The chemical problem at this site on TusC, a bacterial sulfurtransferase, was how to cover a patch of aromatic and aliphatic side chains while accommodating the acidic ones around it. Nonpolar surface is favorable to bury, but a carboxylate needs water or a polar partner. Every structure and binding effect described here was computed, and none was measured.

Target sequence: MAATGKKVMVTVRKAPHGSIYVQESIEVMFIFATYDMDLSVVFMDDGVLALHPGQDTKGLGIKGFMASLGALVDWEVTKVYVDRQSLKERNIAEDAIISIGKDEETDAPIRPKVLDSAEIAAMMAVQHSLVSF

Starting minibinder, 70 residues: SEELERYLERLDRLIDQLANATDPAEIYRLINELAYVLVYAQMTAETEAESKRVARHFIAFKRALRAALQ

A model of the two together, with the target as the first chain:
Amino acid sequence: MAATGKKVMVTVRKAPHGSIYVQESIEVMFIFATYDMDLSVVFMDDGVLALHPGQDTKGLGIKGFMASLGALVDWEVTKVYVDRQSLKERNIAEDAIISIGKDEETDAPIRPKVLDSAEIAAMMAVQHSLVSF
Amino acid sequence: SEELERYLERLDRLIDQLANATDPAEIYRLINELAYVLVYAQMTAETEAESKRVARHFIAFKRALRAALQ
């Protein structure tokens, strides 16, 4: 059930357009998934733009980006969170963020869980390692 | 895509090797290679259908690993 490895958190803080940081963060997420790390992923600051529906793969540098985010649950990456304040500051509705997978029984979309800043800080405090993008 | 098909074929071979491996050094090598090839295959997938194919290979990898470690 739970991952057996060290607790590691990946934070995604930078916007997807015009940079390689989002793609690199996704690669690291999948690498940690294959090595059975206890992985948590948090989107915050400009990183929340990666979860906006208008960020699909129309650009050259983000080919496969949306497909990869939509596969996180299939790779057993389920601890995925997003900062409420960051969404609010950017006028992104909480129910408009993209799906990271589907529930096997109901076929309902699974979305990142929205957390407050205090919840995110508490989560950071118990991680063995933090990797920021 | 043709690139994805090449990754999937390589994954099939590596997963078969892992399922039959008994030497700990070989198992370690196979796990590391499989981890990177799986990630590259996932990053190559352009559609949901292609991504699901890669996910099925991820599941097959996990089954082979369990068999190698029993």
């Amino acid at each position: 059930m739970a991952a057996t490895g060290k607790k590691v958190m990946v934070t995604v803080r930078k916007a997807p357009h015009g940079s390689i940081y989002v793609q690199e963060s996704i690669e690291v997420m999948f690498i940690f998934a294959t090595y059975d790390m206890d992985l948590s992923v948090v989107f915050m600051d400009d990183g929340v733009l990666a979860l906006h529906p208008g960020q699909d793969t129309k650009g050259l540098g983000i080919k496969g980006f949306m497909a990869s985010l939509g596969a996180l649950v299939d790779w057993e990456v389920t601890k995925v969170y997003v900062d409420r304040q960051s969404l609010k500051e950017r006028n992104i509705a909480e129910d408009a963020i993209i799906s990271i997978g589907k529930d096997e029984e109901t076929d309902a979309p699974i979305r990142p869980k929205v957390l407050d800043s205090a919840e995110i800080a508490a989560m950071m405090a118990v991680q063995h390692s933090l990797v920021s993008f | 895509s043709e690139e994805l098909e090449r990754y999937l074929e390589r994954l099939d071979r590596l997963i078969d090797q892992l399922a039959n491996a008994t030497d700990p050094a070989e198992i370690y090598r196979l796990i590391n290679e499989l981890a990177y090839v799986l990630v590259y295959a996932q990053m190559t997938a352009e559609t949901e259908a292609e991504s699901k194919r890669v996910a099925r290979h991820f599941i097959a990898f996990k089954r082979a690993l369990r068999a190698a470690l029993q």

At the start, the binder's second helix lay against target Phe30, Ile31, Tyr35 and Trp75, while its third reached target Thr34 and Asp74 through Glu76. Each candidate was made from, and compared with, the best design up to that point, called the parent sequence.

## Candidate 1: Tyr40Arg + Ile59Lys

Once Tyr40Arg + Ile59Lys was made, the binder was predicted to grip the target far more tightly. Neither original residue had a steady contact. Now Arg40, on helix 2, formed a salt bridge with target Glu27, and Lys59, on helix 3, formed one with target Glu104. Positive charge plausibly suited this acidic surface, though neither edit was tested alone. Both were carried forward.

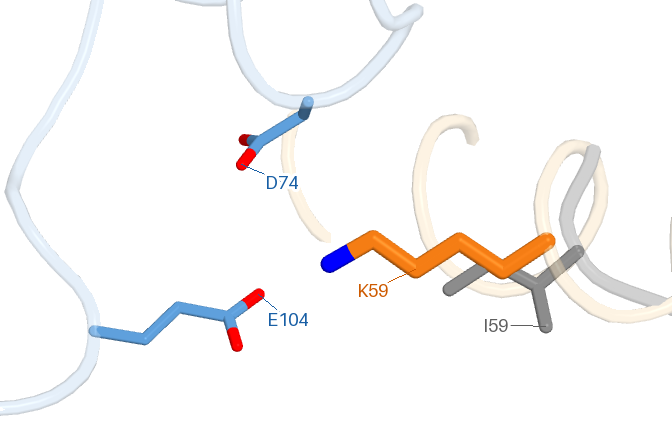
Ile59Lys near target Asp74 and Glu104, with the old side chain in gray, the new one in orange and target residues in blue. Dashes in these pictures mark polar contacts in a single prediction; the text counts only contacts that most of the models share.

## Candidate 2: Lys59Arg + Phe61Asp

With Lys59Arg + Phe61Asp in place, the modelled binder badly underperformed the parent sequence. Arg59 kept the bridge to target Glu104 and also engaged target Asp74, and further salt bridges appeared nearby. However, Asp61 lost the phenylalanine's light touch on target Thr34, and binder Leu38 left target Trp75. A carboxylate near an acidic surface may have outweighed the added bridges. Neither edit was kept.

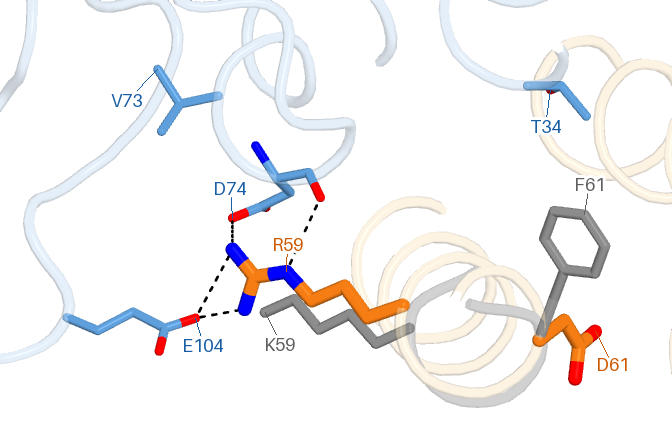
Lys59Arg + Phe61Asp with target Thr34, Val73, Asp74 and Glu104.

## Candidate 3: Ala35Leu + Gln42Arg

When Ala35Leu + Gln42Arg was introduced, predicted binding weakened sharply. On helix 2, Ala35 had nestled against target Thr34 and Tyr35, while Gln42 lay against target Phe30 and Trp75 and hydrogen-bonded to the latter. The variant could not be placed reliably and was dropped. Either larger side chain might have crowded the interface.

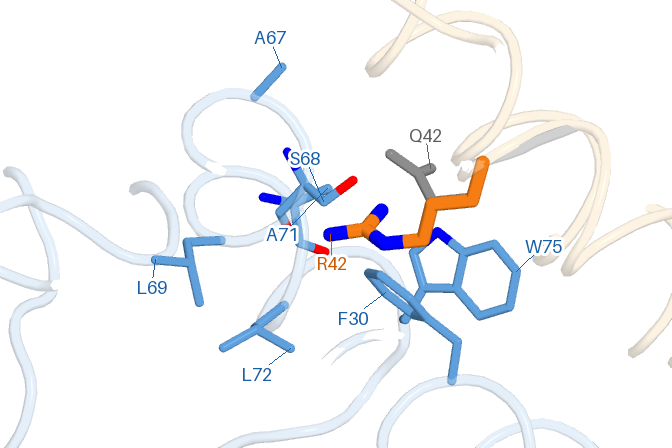
Gln42Arg laid onto the earlier design's pose, near target Phe30, Ser68 and Trp75.

## Candidate 4: Leu65Phe

The Leu65Phe variant was predicted to bind about as well as the parent sequence. Leu65, on helix 3, had no steady partner, whereas the phenyl ring reached target Asp36. Binder Glu46 and Arg66 also gained salt bridges, to target Lys63 and Asp36 respectively. The extra contacts brought no clear benefit, and leucine stayed.

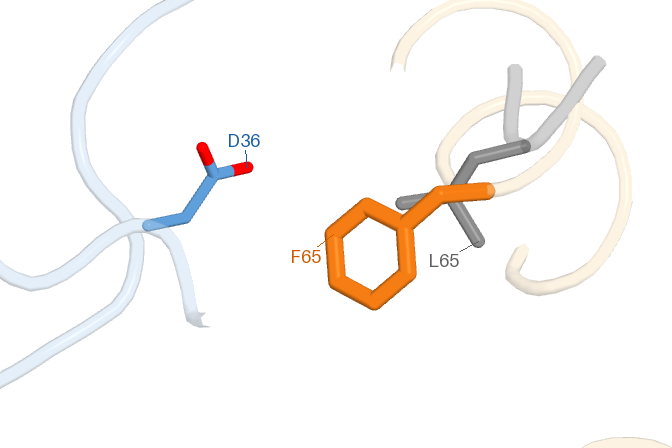
Leu65Phe beside target Asp36.

## Candidate 5: Gln42Met

Making Gln42Met sent computed binding a long way down, and the edit was rejected. Methionine is close to glutamine in size but lacks the amide that hydrogen-bonded to target Trp75. No trustworthy bound arrangement emerged, which suggested that this position needed its polar group even among aromatic neighbors.

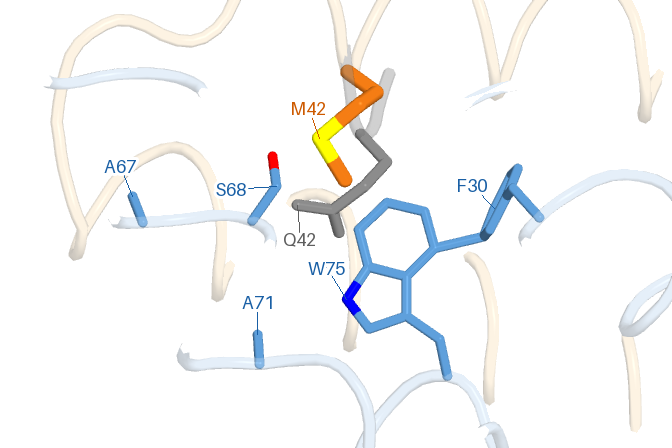
Gln42Met with target Phe30, Ser68 and Trp75.

## Candidate 6: Asn32Phe + Ala55Gly

Per the model, binding moved steeply downward after Asn32Phe + Ala55Gly. On helix 2, Phe32 only grazed target Tyr35, to which Asn32 had hydrogen-bonded. On helix 3, Gly55 gave up alanine's contact with target Asp74 and just brushed target Trp75. Glycine also tends to destabilize helices, so either edit could have been responsible. Both were discarded.

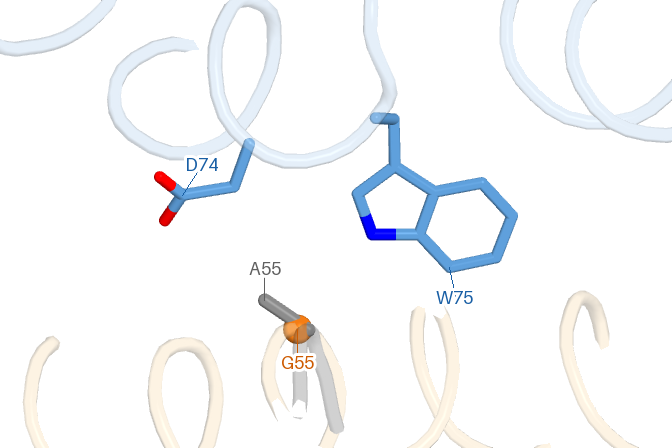
Ala55Gly beside target Asp74 and Trp75.

## Candidate 7: Met43Phe

Once Met43Phe was made, the predicted grip was looser than that of the parent sequence. Met43, on helix 2, had rested against target Gln23, Ile26 and Glu27. The ring kept those neighbors and added target Phe30, Phe65 and Ser68, so the contacts alone did not explain the decline. Flexible methionine, which was retained, perhaps fitted with less strain.

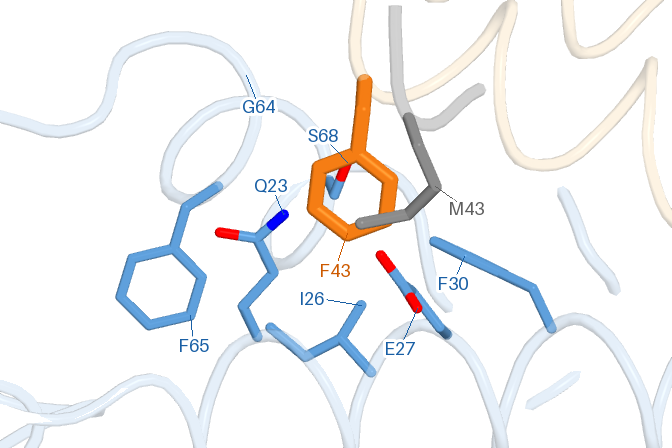
Met43Phe among target Gln23, Ile26, Glu27, Phe30, Phe65 and Ser68.

## Candidate 8: Ala35Glu + Arg66Ile

With Ala35Glu + Arg66Ile in place, the binder fell far short of the parent sequence in the prediction. It had no dependable docking position and was set aside. Arg66, on helix 3, had lacked a steady contact, so the likelier cause was a long, charged side chain forced against target Thr34 and Tyr35, although the pair did not isolate that.

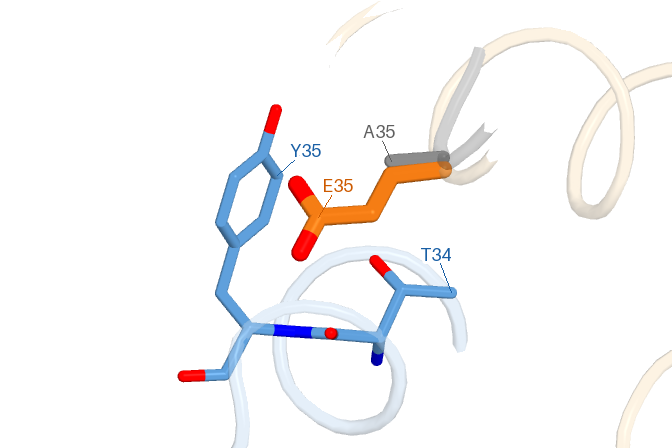
Ala35Glu laid onto the earlier design's pose, beside target Thr34 and Tyr35.

## Candidate 9: Met43Phe + Glu48Val

Introducing Met43Phe + Glu48Val weakened modelled binding, and neither edit was kept. Phe43 again added target Phe30 to its neighbors, Val48 on helix 3 lost glutamate's faint contact with target Ala67, and binder Arg40 lost its bridge to target Glu27. The result resembled Met43Phe alone, with no sign of rescue by valine.

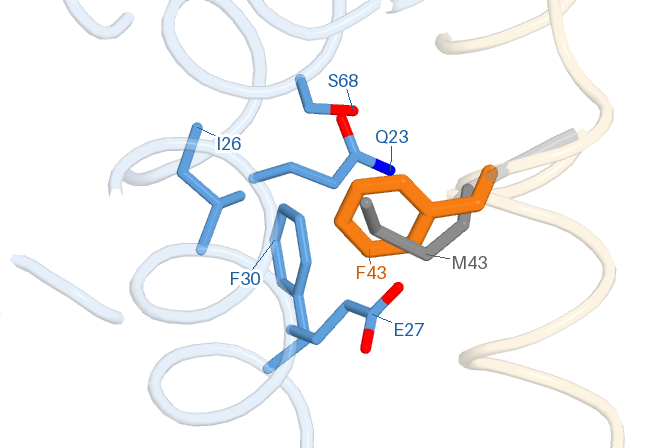
Met43Phe with target Gln23, Ile26, Glu27 and Phe30.

## Candidate 10: Ala35Ser

The Ala35Ser variant was predicted to bind better. Serine preserved alanine's fit against target Thr34 and Tyr35 and added a hydrogen bond to that threonine. The position apparently had room for a small hydroxyl, whereas the pairs containing leucine or glutamate here had fared poorly. Ser35 joined the parent sequence.

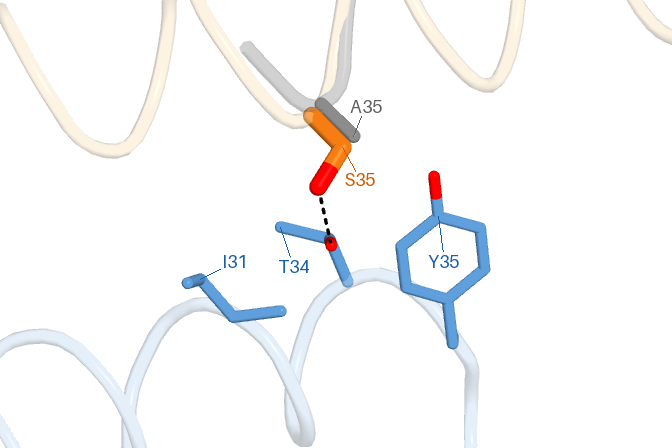
Ala35Ser near target Ile31, Thr34 and Tyr35.

## Candidate 11: Thr47Val + Phe61Ile

Making Thr47Val + Phe61Ile drove expected binding far down. In the binder's loop, Val47 lost threonine's slight contact with target Ala67. Ile61 met target Phe30, where Phe61 had met target Thr34, and binder Ser35 lost its hold on target Thr34 and Tyr35. That suggested a shifted interface, and the pair was dropped.

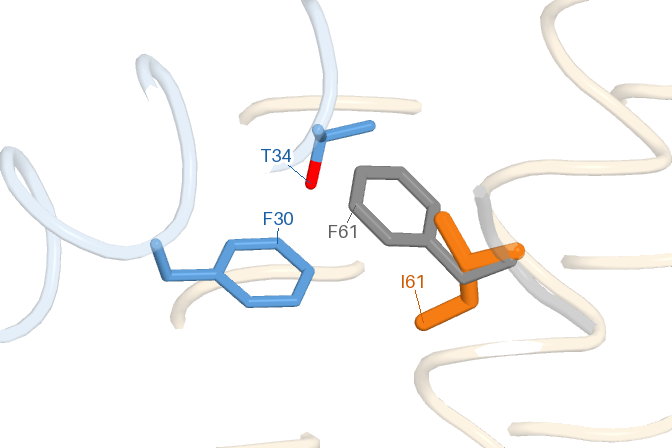
Phe61Ile near target Phe30 and Thr34, with the old binder laid onto the new pose.

## Candidate 12: Phe61Tyr + Lys62His

Per the model, Phe61Tyr + Lys62His left binding about where it was. Tyr61 stayed against target Thr34 and added a hydrogen bond to its backbone. His62 replaced lysine's salt bridge to target Asp36 with a hydrogen bond, while binder Arg66 picked up a bridge there. Gains and losses may have cancelled, and the parent sequence stood.

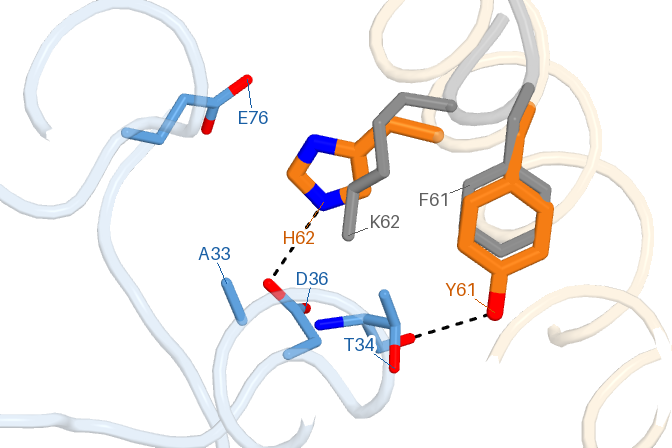
Phe61Tyr + Lys62His with target Ala33, Thr34, Asp36 and Glu76.

## Candidate 13: Ala55Asn

Once Ala55Asn was made, the computed grip loosened. Asn55 kept alanine's contact with target Asp74 and added a hydrogen bond to its backbone, so the contacts offered no explanation. The cost of burying an amide, or asparagine's lower helix propensity, might have been responsible. Alanine stayed.

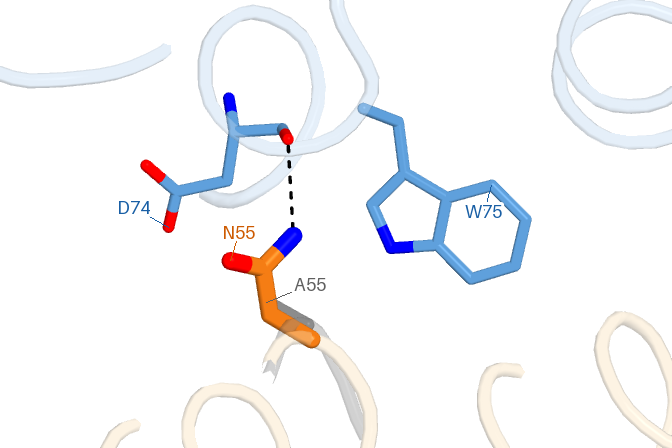
Ala55Asn beside target Asp74 and Trp75.

## Candidate 14: Gln42Val

With Gln42Val in place, the binder was predicted to do far worse than the parent sequence. Gln42 had touched target Phe30 and Trp75 and hydrogen-bonded to target Ser68 and Trp75. Short, branched valine could make neither bond, and no convincing complex emerged. As with methionine, losing the amide was a plausible cause, and glutamine remained.

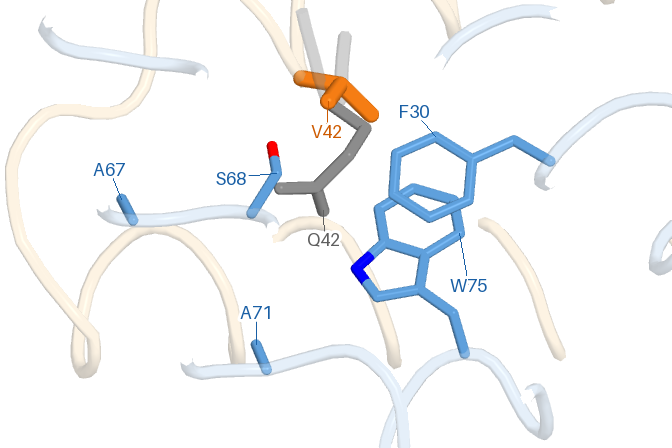
Gln42Val with target Phe30, Ser68 and Trp75.

## Candidate 15: Ile31Phe + Val39Glu

When Ile31Phe + Val39Glu was introduced into helix 2, predicted binding weakened greatly. Binder Ile31 had leaned on target Tyr35, and binder Val39 on target Glu27, Phe30 and Ile31. The variant's placement was too uncertain to read, and it was rejected. Burying a carboxylate beside target Glu27 looked costly, but the bulkier ring could also have contributed.

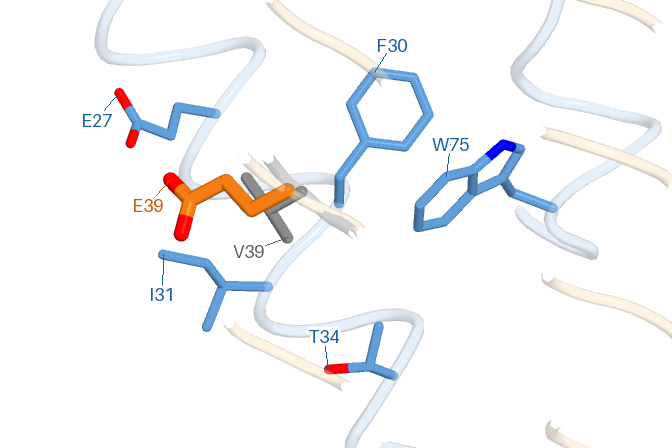
Val39Glu laid onto the earlier design's pose, near target Glu27, Phe30 and Ile31.

## Candidate 16: Phe58Asn

The Phe58Asn variant bound far worse in the model and was discarded. From helix 3, Phe58 had spanned target Thr34, Trp75 and Glu76, whereas Asn58 reached only the tryptophan. New contacts elsewhere apparently could not replace the broad nonpolar face of the ring.

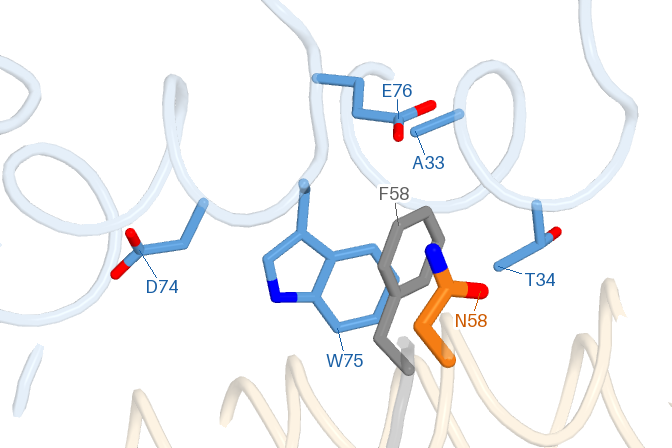
Phe58Asn among target Thr34, Trp75 and Glu76.

## Candidate 17: Ala55Asn + Arg66Asn

Making Ala55Asn + Arg66Asn lowered predicted binding. Asn55 again hydrogen-bonded to the backbone of target Asp74. Asn66 lost arginine's marginal contact with target Glu76, which paired with binder Lys62. The outcome resembled Ala55Asn alone, suggesting little effect from position 66, and neither edit was kept.

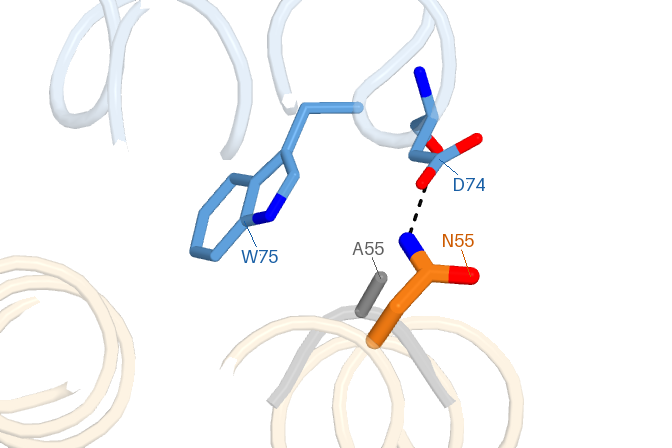
Ala55Asn with target Asp74 and Trp75.

## Candidate 18: Lys62Gly

Per the model, binding moved far downward after Lys62Gly. The edit removed the side chain that bridged to target Asp36, and the binder no longer had a well-defined bound position. Both the lost charge and a floppier helix 3 could have mattered, especially since the histidine-containing pair had been tolerated. Lysine stayed.

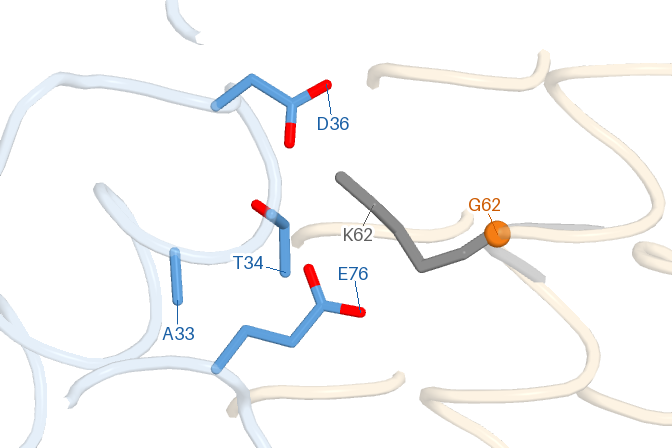
Lys62Gly laid onto the earlier design's pose, near target Asp36 and Glu76.

## Candidate 19: Phe61Tyr + Leu65Phe

Once Phe61Tyr + Leu65Phe was made, the binder was predicted to grip more tightly than the parent sequence. Tyr61 kept the ring contact with target Thr34 and hydrogen-bonded to its backbone. Phe65 lay against target Tyr35 and Asp36, where leucine had made no steady contact. Binder Tyr28 and Ile31 also reached target Met1. Each edit had appeared in a neutral candidate, so the benefit may have depended on their combination or on the surrounding sequence. Both were kept.

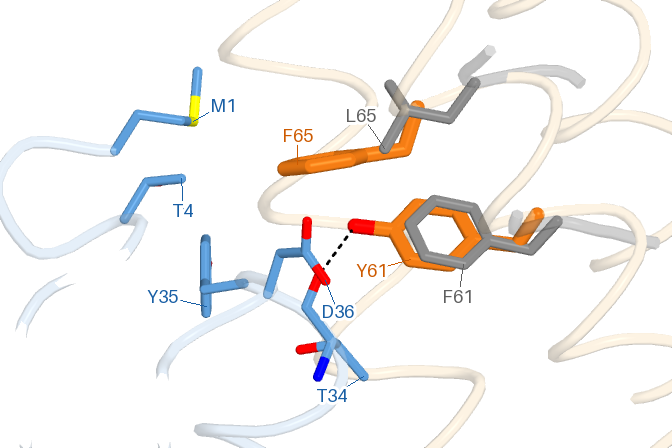
Phe61Tyr + Leu65Phe with target Met1, Thr34, Tyr35 and Asp36.

## What the predictions favored

Candidate 19 was the best overall, carrying Ala35Ser + Tyr40Arg + Ile59Lys + Phe61Tyr + Leu65Phe, and was predicted to bind far better than the start.

Final sequence: SEELERYLERLDRLIDQLANATDPAEIYRLINELSYVLVRAQMTAETEAESKRVARHFKAYKRAFRAALQ

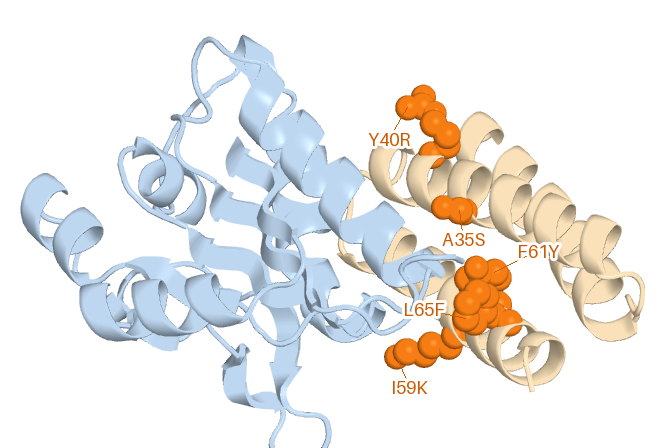
The final complex, with the target in pale blue, the binder in pale orange and side chains that differ from the start as orange spheres.

On binder helix 2, the predictions favored a small hydroxyl at 35 for target Thr34, glutamine at 42 for target Phe30 and Trp75, and flexible methionine at 43. Nonpolar Val39 and hydrogen-bonding Asn32 also looked worth preserving, though they were changed only in pairs.

On helix 3, they favored alanine at 55, an aromatic ring at 58, tyrosine at 61 together with phenylalanine at 65, and a partner for target Asp36, such as lysine, at 62. Positive charges at 40 and 59 jointly gave a large predicted gain, although their salt bridges were not among the final design's steady contacts.

The predictions argued against replacing binder Gln42 or Phe58, and against phenylalanine at 43, asparagine at 55 or glycine at 62. Paired edits also cast doubt on bulk at 35, glycine at 55 and acidic side chains at 35, 39 or 61. Added contacts alone were a poor guide, since several candidates gained them while predicted binding fell.